The target is an HTH bat-type domain-containing protein from Caldisphaera. Its site combines a largely hydrophobic helical surface with neighbouring strands and loops, and the binder, an 89-residue minibinder, meets it with its second and third helices.

Target sequence: MIMLDLLVKSSCGLSRIAHDFDKEVLSFSVLPVEKSFNSIVAFVEVKEKGQEYNMKSWKKRYNDFASLNWDKISSNGILVRGIKEGHGIVKTIAKYDATLITPTIAGDGYERFLILIKSKKNLDDVVNEISRNNEIISFNYGEATAKSILYWTSKIILDLSGVNNREFEVLYKAYKYGYFSWPREINLEELSYKINMSQPTIIYHIRNTIYKILSNILPSS

Starting binder: DDDDDVDKLEDLMQQFQSLLNEAKASADDDDEDEKDKKLFKLFQLFMQILDAFVNADFDDDELFKFAKILSALRSGFFILVIIIQSKRS

Backbone model:
């Protein structure tokens, strides 16, 4: 089984939203529907007051959407639900019995897909079929294991959150040694010894890592 | 039989989904402490799911199935956190 990290050039509606809102758009549900359309659920961060009004003009600005409903869920965030014309990527994934690992990412001029594919033959067929109608900027693939799938999915979220590997490792080790269990299986002094890190540094990293992950998911205040 | 790890993962995923559904249903409640307790419990369950997923000895069909479920559970948890935090601001 193979994990594919696919980066394509894109001028689609989600990429235009990412341009207009000056932030990458995260799509948590992308499902093929009739013909060349996809059903999507996405989060759009609002950095500046009034950016959300771009959505009122969506029919002109994001004209590959057949429908777009949006809910302002905070001063800093919009939940978007829509039916959008695709460029055959999601359709090809479904054709070869592959799956998207969500979230998918749309940036200004590009889209990034994480795809789990059952075989190398299917990988070659998927890439070849996608390349017929899309400009592939780059792709990387490797054998999919539980660890590599977790790494690839965490890597996207960590990169967007600014969390480095050391910060995430501290959080994981604190969990693994039972720091978050009740009753607690390790105290902060013991954890400090186990991971060779001062108590204040451990607390700072844990709090900062959780904040960074949640802040990437949630709008900033 | 070494399917205990897969059974444990399925049980954890069911517990997480059940608590996620409960937390979504009560997201509009006034009790912020209770909502925070549910979020923390979801986070603890999610960390247990990650540990079980990484340590399980999957065949290819199992890995494909559980990777899809893990992705869906993470997306659902993310949306819940968004909903709760948006109502506090």
């Amino acid at each position: 089984m193979i994990m594919l990290d696919l980066l394509v050039k894109s001028s689609c509606g989600l990429s235009r939203i990412a341009h207009d809102f000056d932030k990458e758009v995260l799509s948590f549900s992308v499902l093929p529907v009739e013909k060349s359309f996809n059903s999507i659920v996405a989060f759009v961060e609002v950095k500046e007051k009034g950016q959300e009004y771009n959505m009122k003009s969506w029919k002109k600005r994001y004209n590959d959407f057949a429908s777009l409903n949006w809910d302002k869920i905070s001063s800093n965030g919009i939940l978007v639900r829509g039916i959008k014309e695709g460029h055959g990527i999601v359709k090809t994934i479904a054709k070869y019995d592959a799956t998207l690992i969500t979230p998918t990412i749309a940036g200004d001029g590009y889209e990034r897909f994480l795809i789990l594919i059952k075989s190398k033959k299917n990988l070659d067929d998927v890439v070849n079929e996608i390349s017929r109608n899309n400009e592939i900027i780059s792709f990387n693939y490797g054998e999919a294991t539980a660890k590599s799938i977790l790494y690839w999915t965490s890597k996207i979220i960590l990169d967007l959150s600014g969390v480095n590997n050391r910060e995430f490792e501290v959080l994981y080790k604190a969990y693994k040694y039972g720091y978050f269990s009740w009753p607690r299986e390790i105290n902060l002094e013991e954890l400090s010894y186990k991971i060779n890190m001062s108590q204040p540094t451990i607390i700072y990293h844990i709090r900062n890592t959780i904040y960074k992950i949640l802040s990437n998911i949630l709008p900033s205040s | 039989d070494d399917d205990d790890d897969v059974d444990k993962l399925e049980d954890l995923m069911q517990q997480f989904q059940s608590l996620l559904n409960e937390a979504k249903a009560s997201a509009d409640d006034d009790d912020e402490d209770e909502k925070d307790k549910k979020l923390f419990k979801l986070f603890q369950l999610f960390m247990q799911i990650l540990d079980a997923f990484v340590n399980a000895d999957f065949d290819d069909d199992e890995l494909f199935k559980f990777a899809k479920i893990l992705s869906a559970l993470r997306s659902g948890f993310f949306i819940l956190v968004i909903i709760i935090q948006s109502k506090r601001s």

The structures and binding changes described here are computational predictions, not experimental observations. Every substitution is in the binder, and each variant is compared with the baseline, the best design so far.

What happens with F43I+R74Y+F78Y+I82L? Predicted affinity falls. In the baseline, binder Arg74 hydrogen-bonds to target Thr153 and the Thr102 backbone, while binder Phe78 and Ile82 rest against hydrophobic residues, including target Phe28 and Ile73 respectively. The variant has no reliable placement on the target, so no single substitution can be blamed.

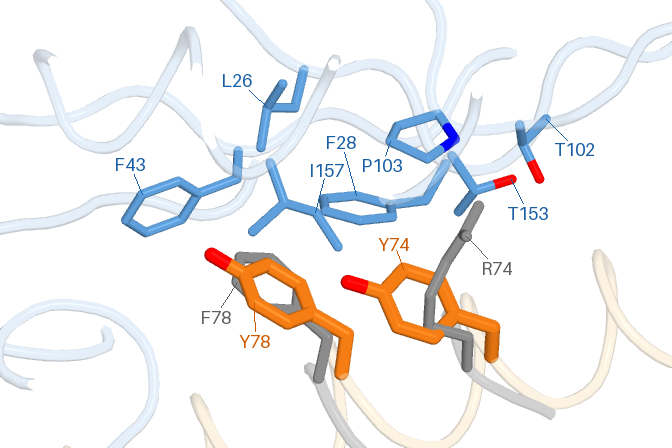
R74Y and F78Y near target Phe28, Thr102 and Thr153, with old side chains gray, new ones orange and target residues blue. Throughout, dashed lines are the polar contacts of just the one model drawn; the text counts only contacts that most of the models share.

How does F78P+I82G+Q48V fare? It is much less likely to bind, by the model, and finds no dependable pose. Binder Gln48 has no steady contact to lose, but the other substitutions remove side chains touching target Phe28, Ile217, Phe43 and Ile73. Proline and glycine also tend to destabilize helices, so the third helix itself may suffer.

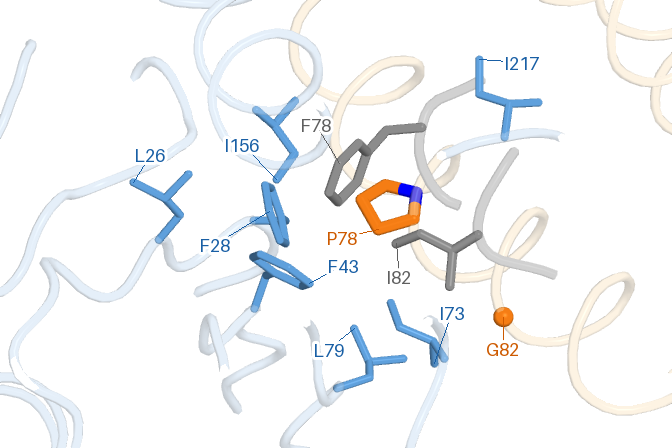
F78P and I82G beside target Phe28, Phe43, Ile73 and Ile217.

What about F53L+L63M? The pair is expected to reduce affinity sharply. Binder Phe53 and Leu63 both lie against target Ala146, with Leu63 also reaching Met1, Thr145 and Ile149. The replacements remain hydrophobic, yet the model cannot place the variant, which suggests that shape matters here too.

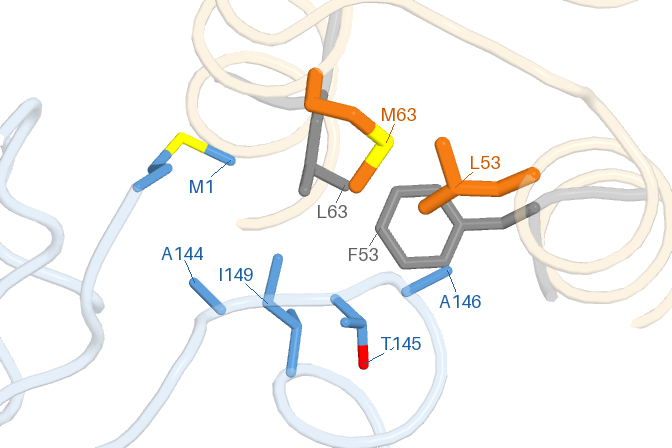
L63M and F53L around target Met1, Ala146 and Ile149.

What does V54T+F64E+S89N do? It lowers the modelled likelihood of binding and leaves the pose uncertain. Binder Val54 touches target Leu150, binder Ser89 only grazes the target, and binder Phe64 sits among target Met1, Ala98, Thr99, Leu116 and Lys118. Exchanging that ring for a charge is a plausible cost, even with a lysine nearby.

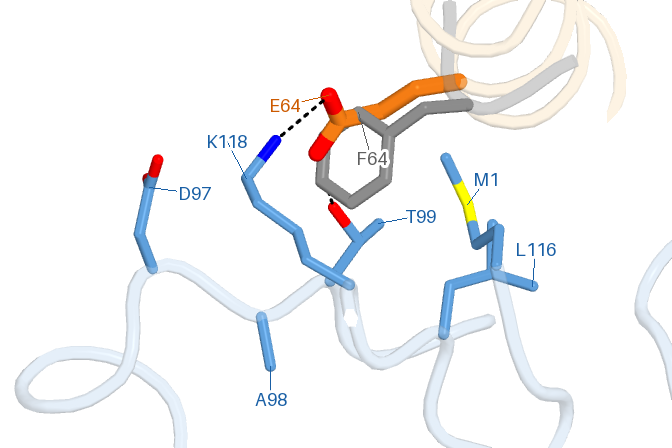
F64E among target Met1, Ala98, Thr99, Leu116 and Lys118.

And F58Y+L63I+S86I? Predicted affinity is about unchanged, and the baseline stays. Binder Tyr58 loses the phenylalanine's contact with target Ala146, and binder Ile63 keeps only target Met1. Binder Ile86, meanwhile, retains target Ile73 and adds Leu79, so losses and gains may cancel.

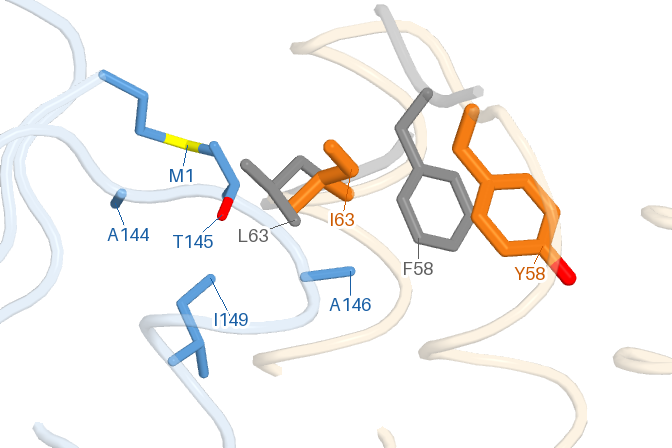
L63I and F58Y near target Met1, Thr145, Ala146 and Ile149.

Where does D51W+A67Y+F78W lead? The model finds it less likely to bind, with no settled pose. Binder Asp51 merely brushes target Tyr175, but binder Ala67 lies against target Ile149, and binder Phe78 against target Phe28 and Ile217. Larger rings may crowd those positions.

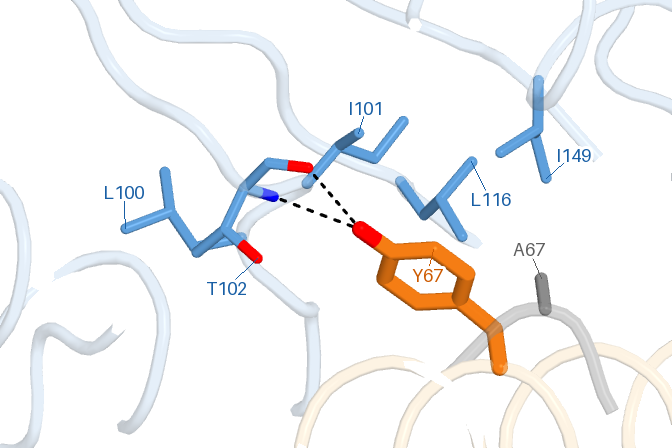
A67Y beside target Ile101, Leu116 and Ile149.

What follows from F53K+F58E+F64L? A large drop in affinity is expected, and no trustworthy complex emerges. Both binder rings on target Ala146 become charged side chains, while the ring beside target Leu116 becomes a smaller leucine. Together, these probably strip away too much hydrophobic packing.

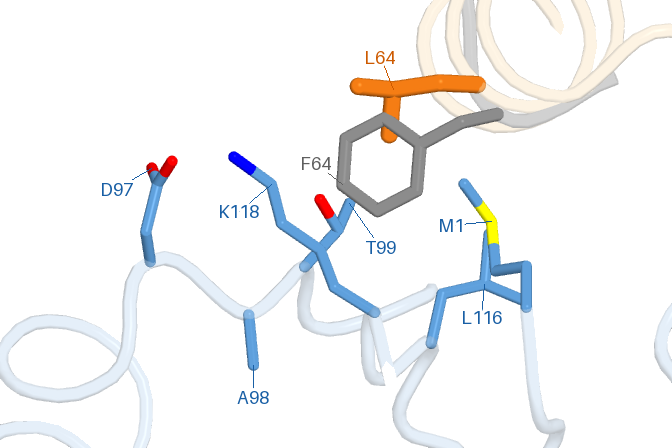
F64L among target Met1, Thr99, Leu116 and Lys118.

How does I82L+I83E compare? It is expected to enhance affinity and becomes the baseline. Binder Leu82 keeps the isoleucine's contacts with target Phe43 and Ile73 and adds Phe28 and Leu79. Binder Ile83 has no steady partner, whereas Glu83 forms a salt bridge with target Arg81. Either could help, though I82L also appears in an earlier, poorer combination.

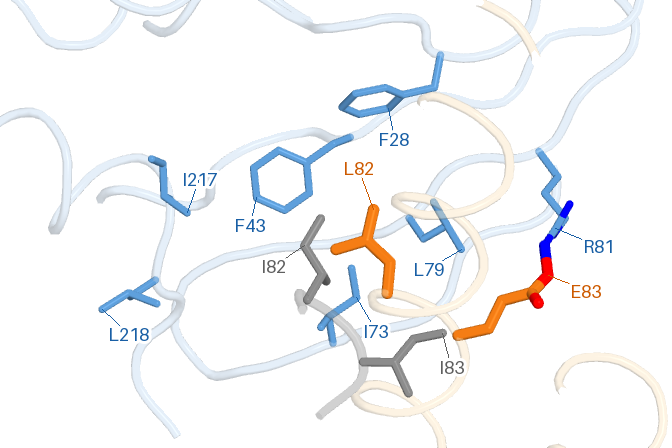
I82L and I83E facing target Phe28, Phe43, Ile73, Leu79 and Arg81.

What comes of D57E+F78M+I79T? Binding becomes less likely, by the model. Binder position 57 makes no steady contact either way. Binder Met78 gives up target Phe28 and only skims Ile157 and Leu160, while binder Thr79 loses the isoleucine's packing on target Phe28 and Val41, just grazing the latter. Binder Ser75 also leaves target Phe28, and binder Phe53 leaves target Leu150. Thinner hydrophobic coverage is the likely cost.

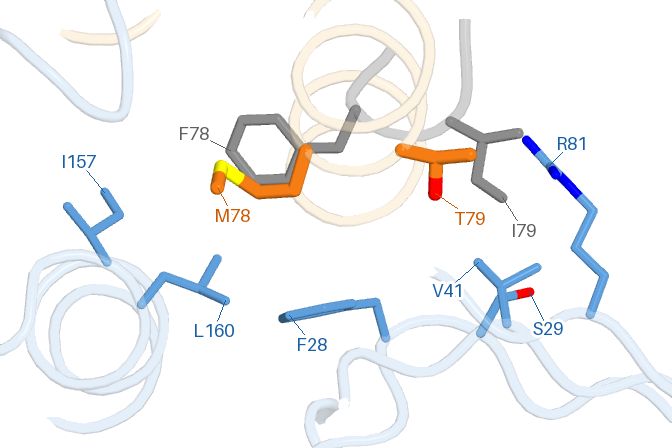
F78M and I79T near target Phe28, Val41, Ile157 and Leu160.

What is the effect of L63Y+F64D+S71Y+E83W? Computed affinity drops steeply, and the binder's position is unresolved. The substitutions alter both Leu63 and Phe64 beside target Met1, replace the serine that hydrogen-bonds to target Thr102, and remove the charge paired with target Arg81. Any of these could contribute.

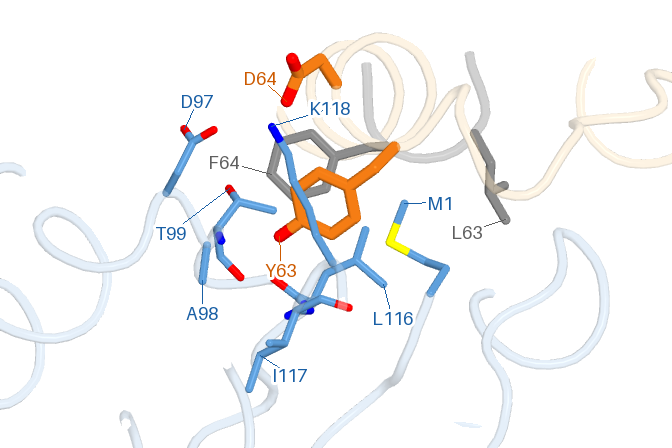
L63Y and F64D near target Met1, Thr99, Leu116 and Lys118, with the variant superimposed on the earlier design's pose.

What does the model make of V54G+S71N+F78M+S89H? It is much more likely to bind, by the model, and all four substitutions carry forward. Binder Asn71 trades the serine's hydrogen bonds with target Thr102 for one to the Leu100 backbone, while packing against Ile101 and Thr102. Binder His89 replaces backbone hydrogen bonds with packing along target Lys72, Ile73 and Ser74. Binder Gly54 only brushes the helix where valine touched target Lys147 and Leu150, and binder Phe53 gains target Ile149.

Binder Met78 this time holds target Phe28, so methionine's fit seems to depend on its neighbours, perhaps on keeping binder Ile79. Binder Arg74 and Ser75 lose their hydrogen bonds to target Thr102, and the contacts alone do not explain so large a gain.

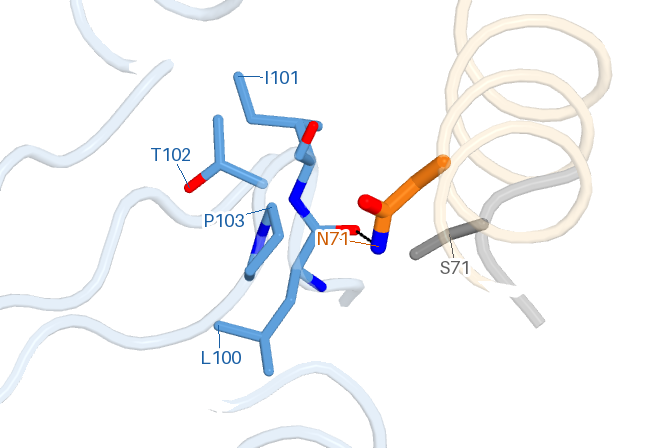
S71N beside target Leu100, Ile101, Thr102 and Pro103.

How about F43Y+A67L+K68H? It is expected to reduce affinity greatly, and no convincing pose remains. In the baseline, binder Phe43 touches target Ile217, binder Lys68 touches target Thr99, and binder Ala67 just reaches target Ile101, Leu116 and Ile149. As with tyrosine, a larger residue at 67 may lack room, though neither is tested alone.

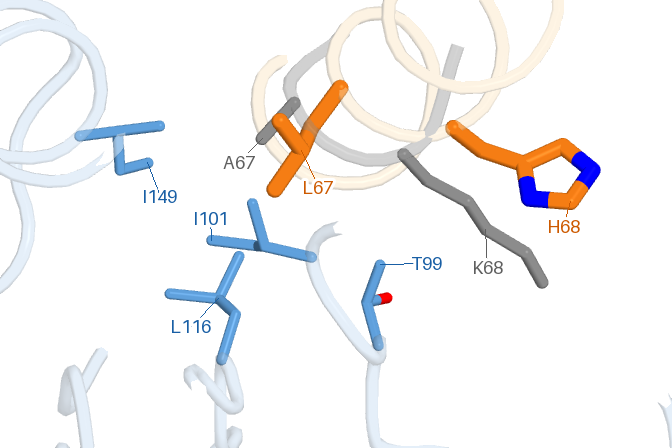
A67L and K68H near target Thr99, Ile101, Leu116 and Ile149.

What changes with K37R+F64W+N71S+R74Y? The predicted chance of binding declines. Binder Arg37, like the lysine, has no steady contact. Binder Trp64 adds target Asp97 and Ile117 to the phenylalanine's partners, but binder Asp60 loses target Met1. Binder Ser71 gives up the hydrogen bond to target Leu100 and, like binder Ser75, bonds to target Thr102. Binder Tyr74 exchanges the arginine's contacts with target Ile101 and Thr153 for Phe28 and Pro103. These mixed changes point to no clear cause.

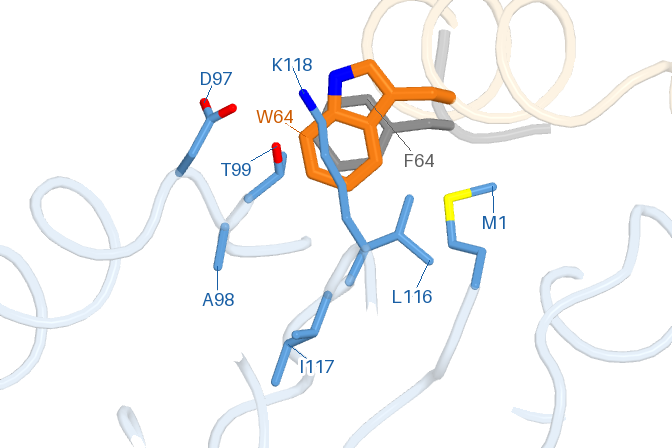
F64W among target Met1, Asp97, Leu116, Ile117 and Lys118.

And D60A+N71L+V81L+E83V? This variant is far less likely to bind, by the model, and cannot be placed with confidence. Leucine cannot make binder Asn71's side-chain hydrogen bond to target Leu100, and valine cannot pair with target Arg81. Those losses are plausible causes, although binder residues touching target Met1, Leu218 and Pro219 change too.

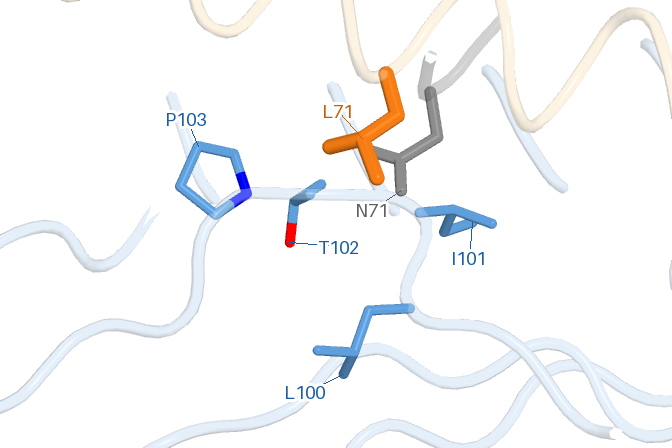
N71L beside target Leu100, Ile101 and Thr102.

What results from F53W+R74I+F77R+E83M? Expected affinity is greatly reduced, and the binder shifts. Binder Trp53 keeps the phenylalanine's partners, and binder Arg77 newly touches target Asn216. Binder Ile74 lies against target Thr153 and Ile157 but loses the hydrogen bond to the Ile101 backbone, while binder Met83 loses the salt bridge. Binder Leu82 and His89 slip off target Phe28 and Ser74, respectively. New contacts with target Arg207, Ile210 and Leu218 apparently do not compensate.

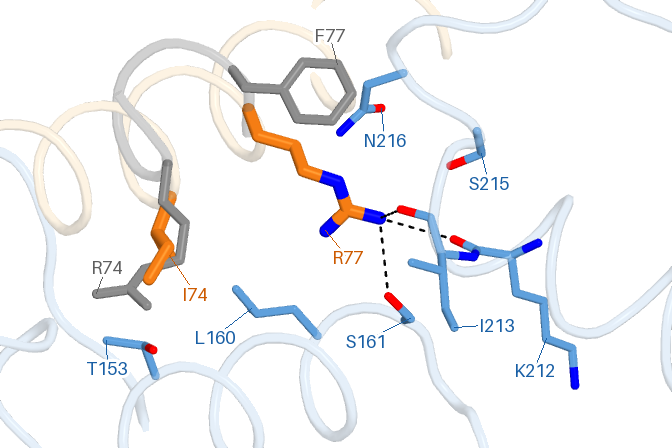
R74I and F77R near target Thr153, Leu160 and Asn216.

What does N21D+R74Y+Q85M bring? It is expected to enhance affinity and becomes the baseline. Binder position 21 has no steady contact before or after. Binder Tyr74 gives up the arginine's hydrogen bond to target Ile101 and contact with Thr153, and spreads across Phe28, Pro103, Ile156 and Ile157, a nonpolar patch suited to a ring. Binder Met85 keeps target Ile73 but loses Pro219 and the hydrogen bond to the Leu218 backbone. Binder Leu63 gains target Ala144, while binder Leu82 loses target Ile73. Tyrosine's wider packing may help, but it also appears in two poorer variants, so its value probably depends on context.

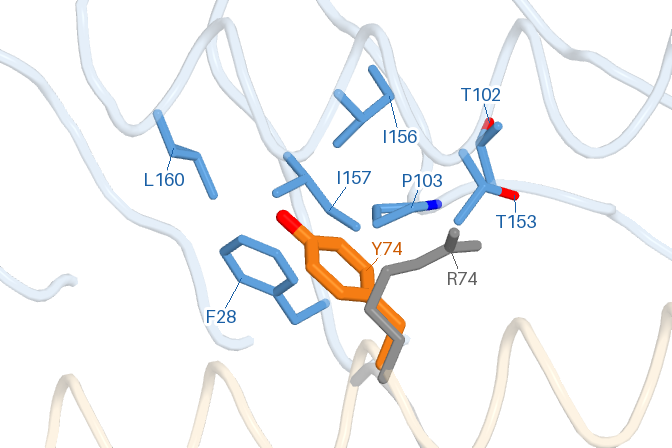
R74Y among target Phe28, Pro103, Ile156 and Ile157.

This variant is the best overall, with a confidently modelled interface and a far higher predicted likelihood of binding than the start. It carries N21D+V54G+S71N+R74Y+F78M+I82L+I83E+Q85M+S89H.

Final binder: DDDDDVDKLEDLMQQFQSLLDEAKASADDDDEDEKDKKLFKLFQLFMQILDAFGNADFDDDELFKFAKILNALYSGFMILVLEIMSKRH

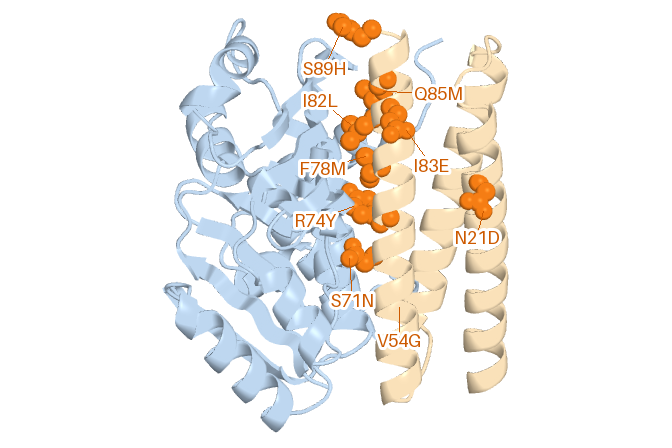
The whole final complex, with the target pale blue, the binder pale orange and side chains that differ from the start as orange spheres.

What, then, does this target want? The predictions favor two hydrophobic clusters, though every substitution is judged in combination. In one, binder Phe53 and Leu63 cover target Ala146 and Ile149, with binder Phe64 against target Met1 and Leu116, and a small binder Ala67 nearby. In the other, binder Tyr74, Met78, Ile79 and Leu82 surround target Phe28. The favored polar partners are binder Asn71, hydrogen-bonding to the backbone of target Leu100 and Thr102, and binder Glu83, pairing with target Arg81. Binder Gly54 makes a backbone hydrogen bond to target Lys147, and binder Met85 and His89 rest on target Ile73.

The predictions disfavor combinations that put charges at binder positions 53, 58 or 64, bulk at 67, hydrophobic residues at 71 or 83, or proline and glycine within the third helix.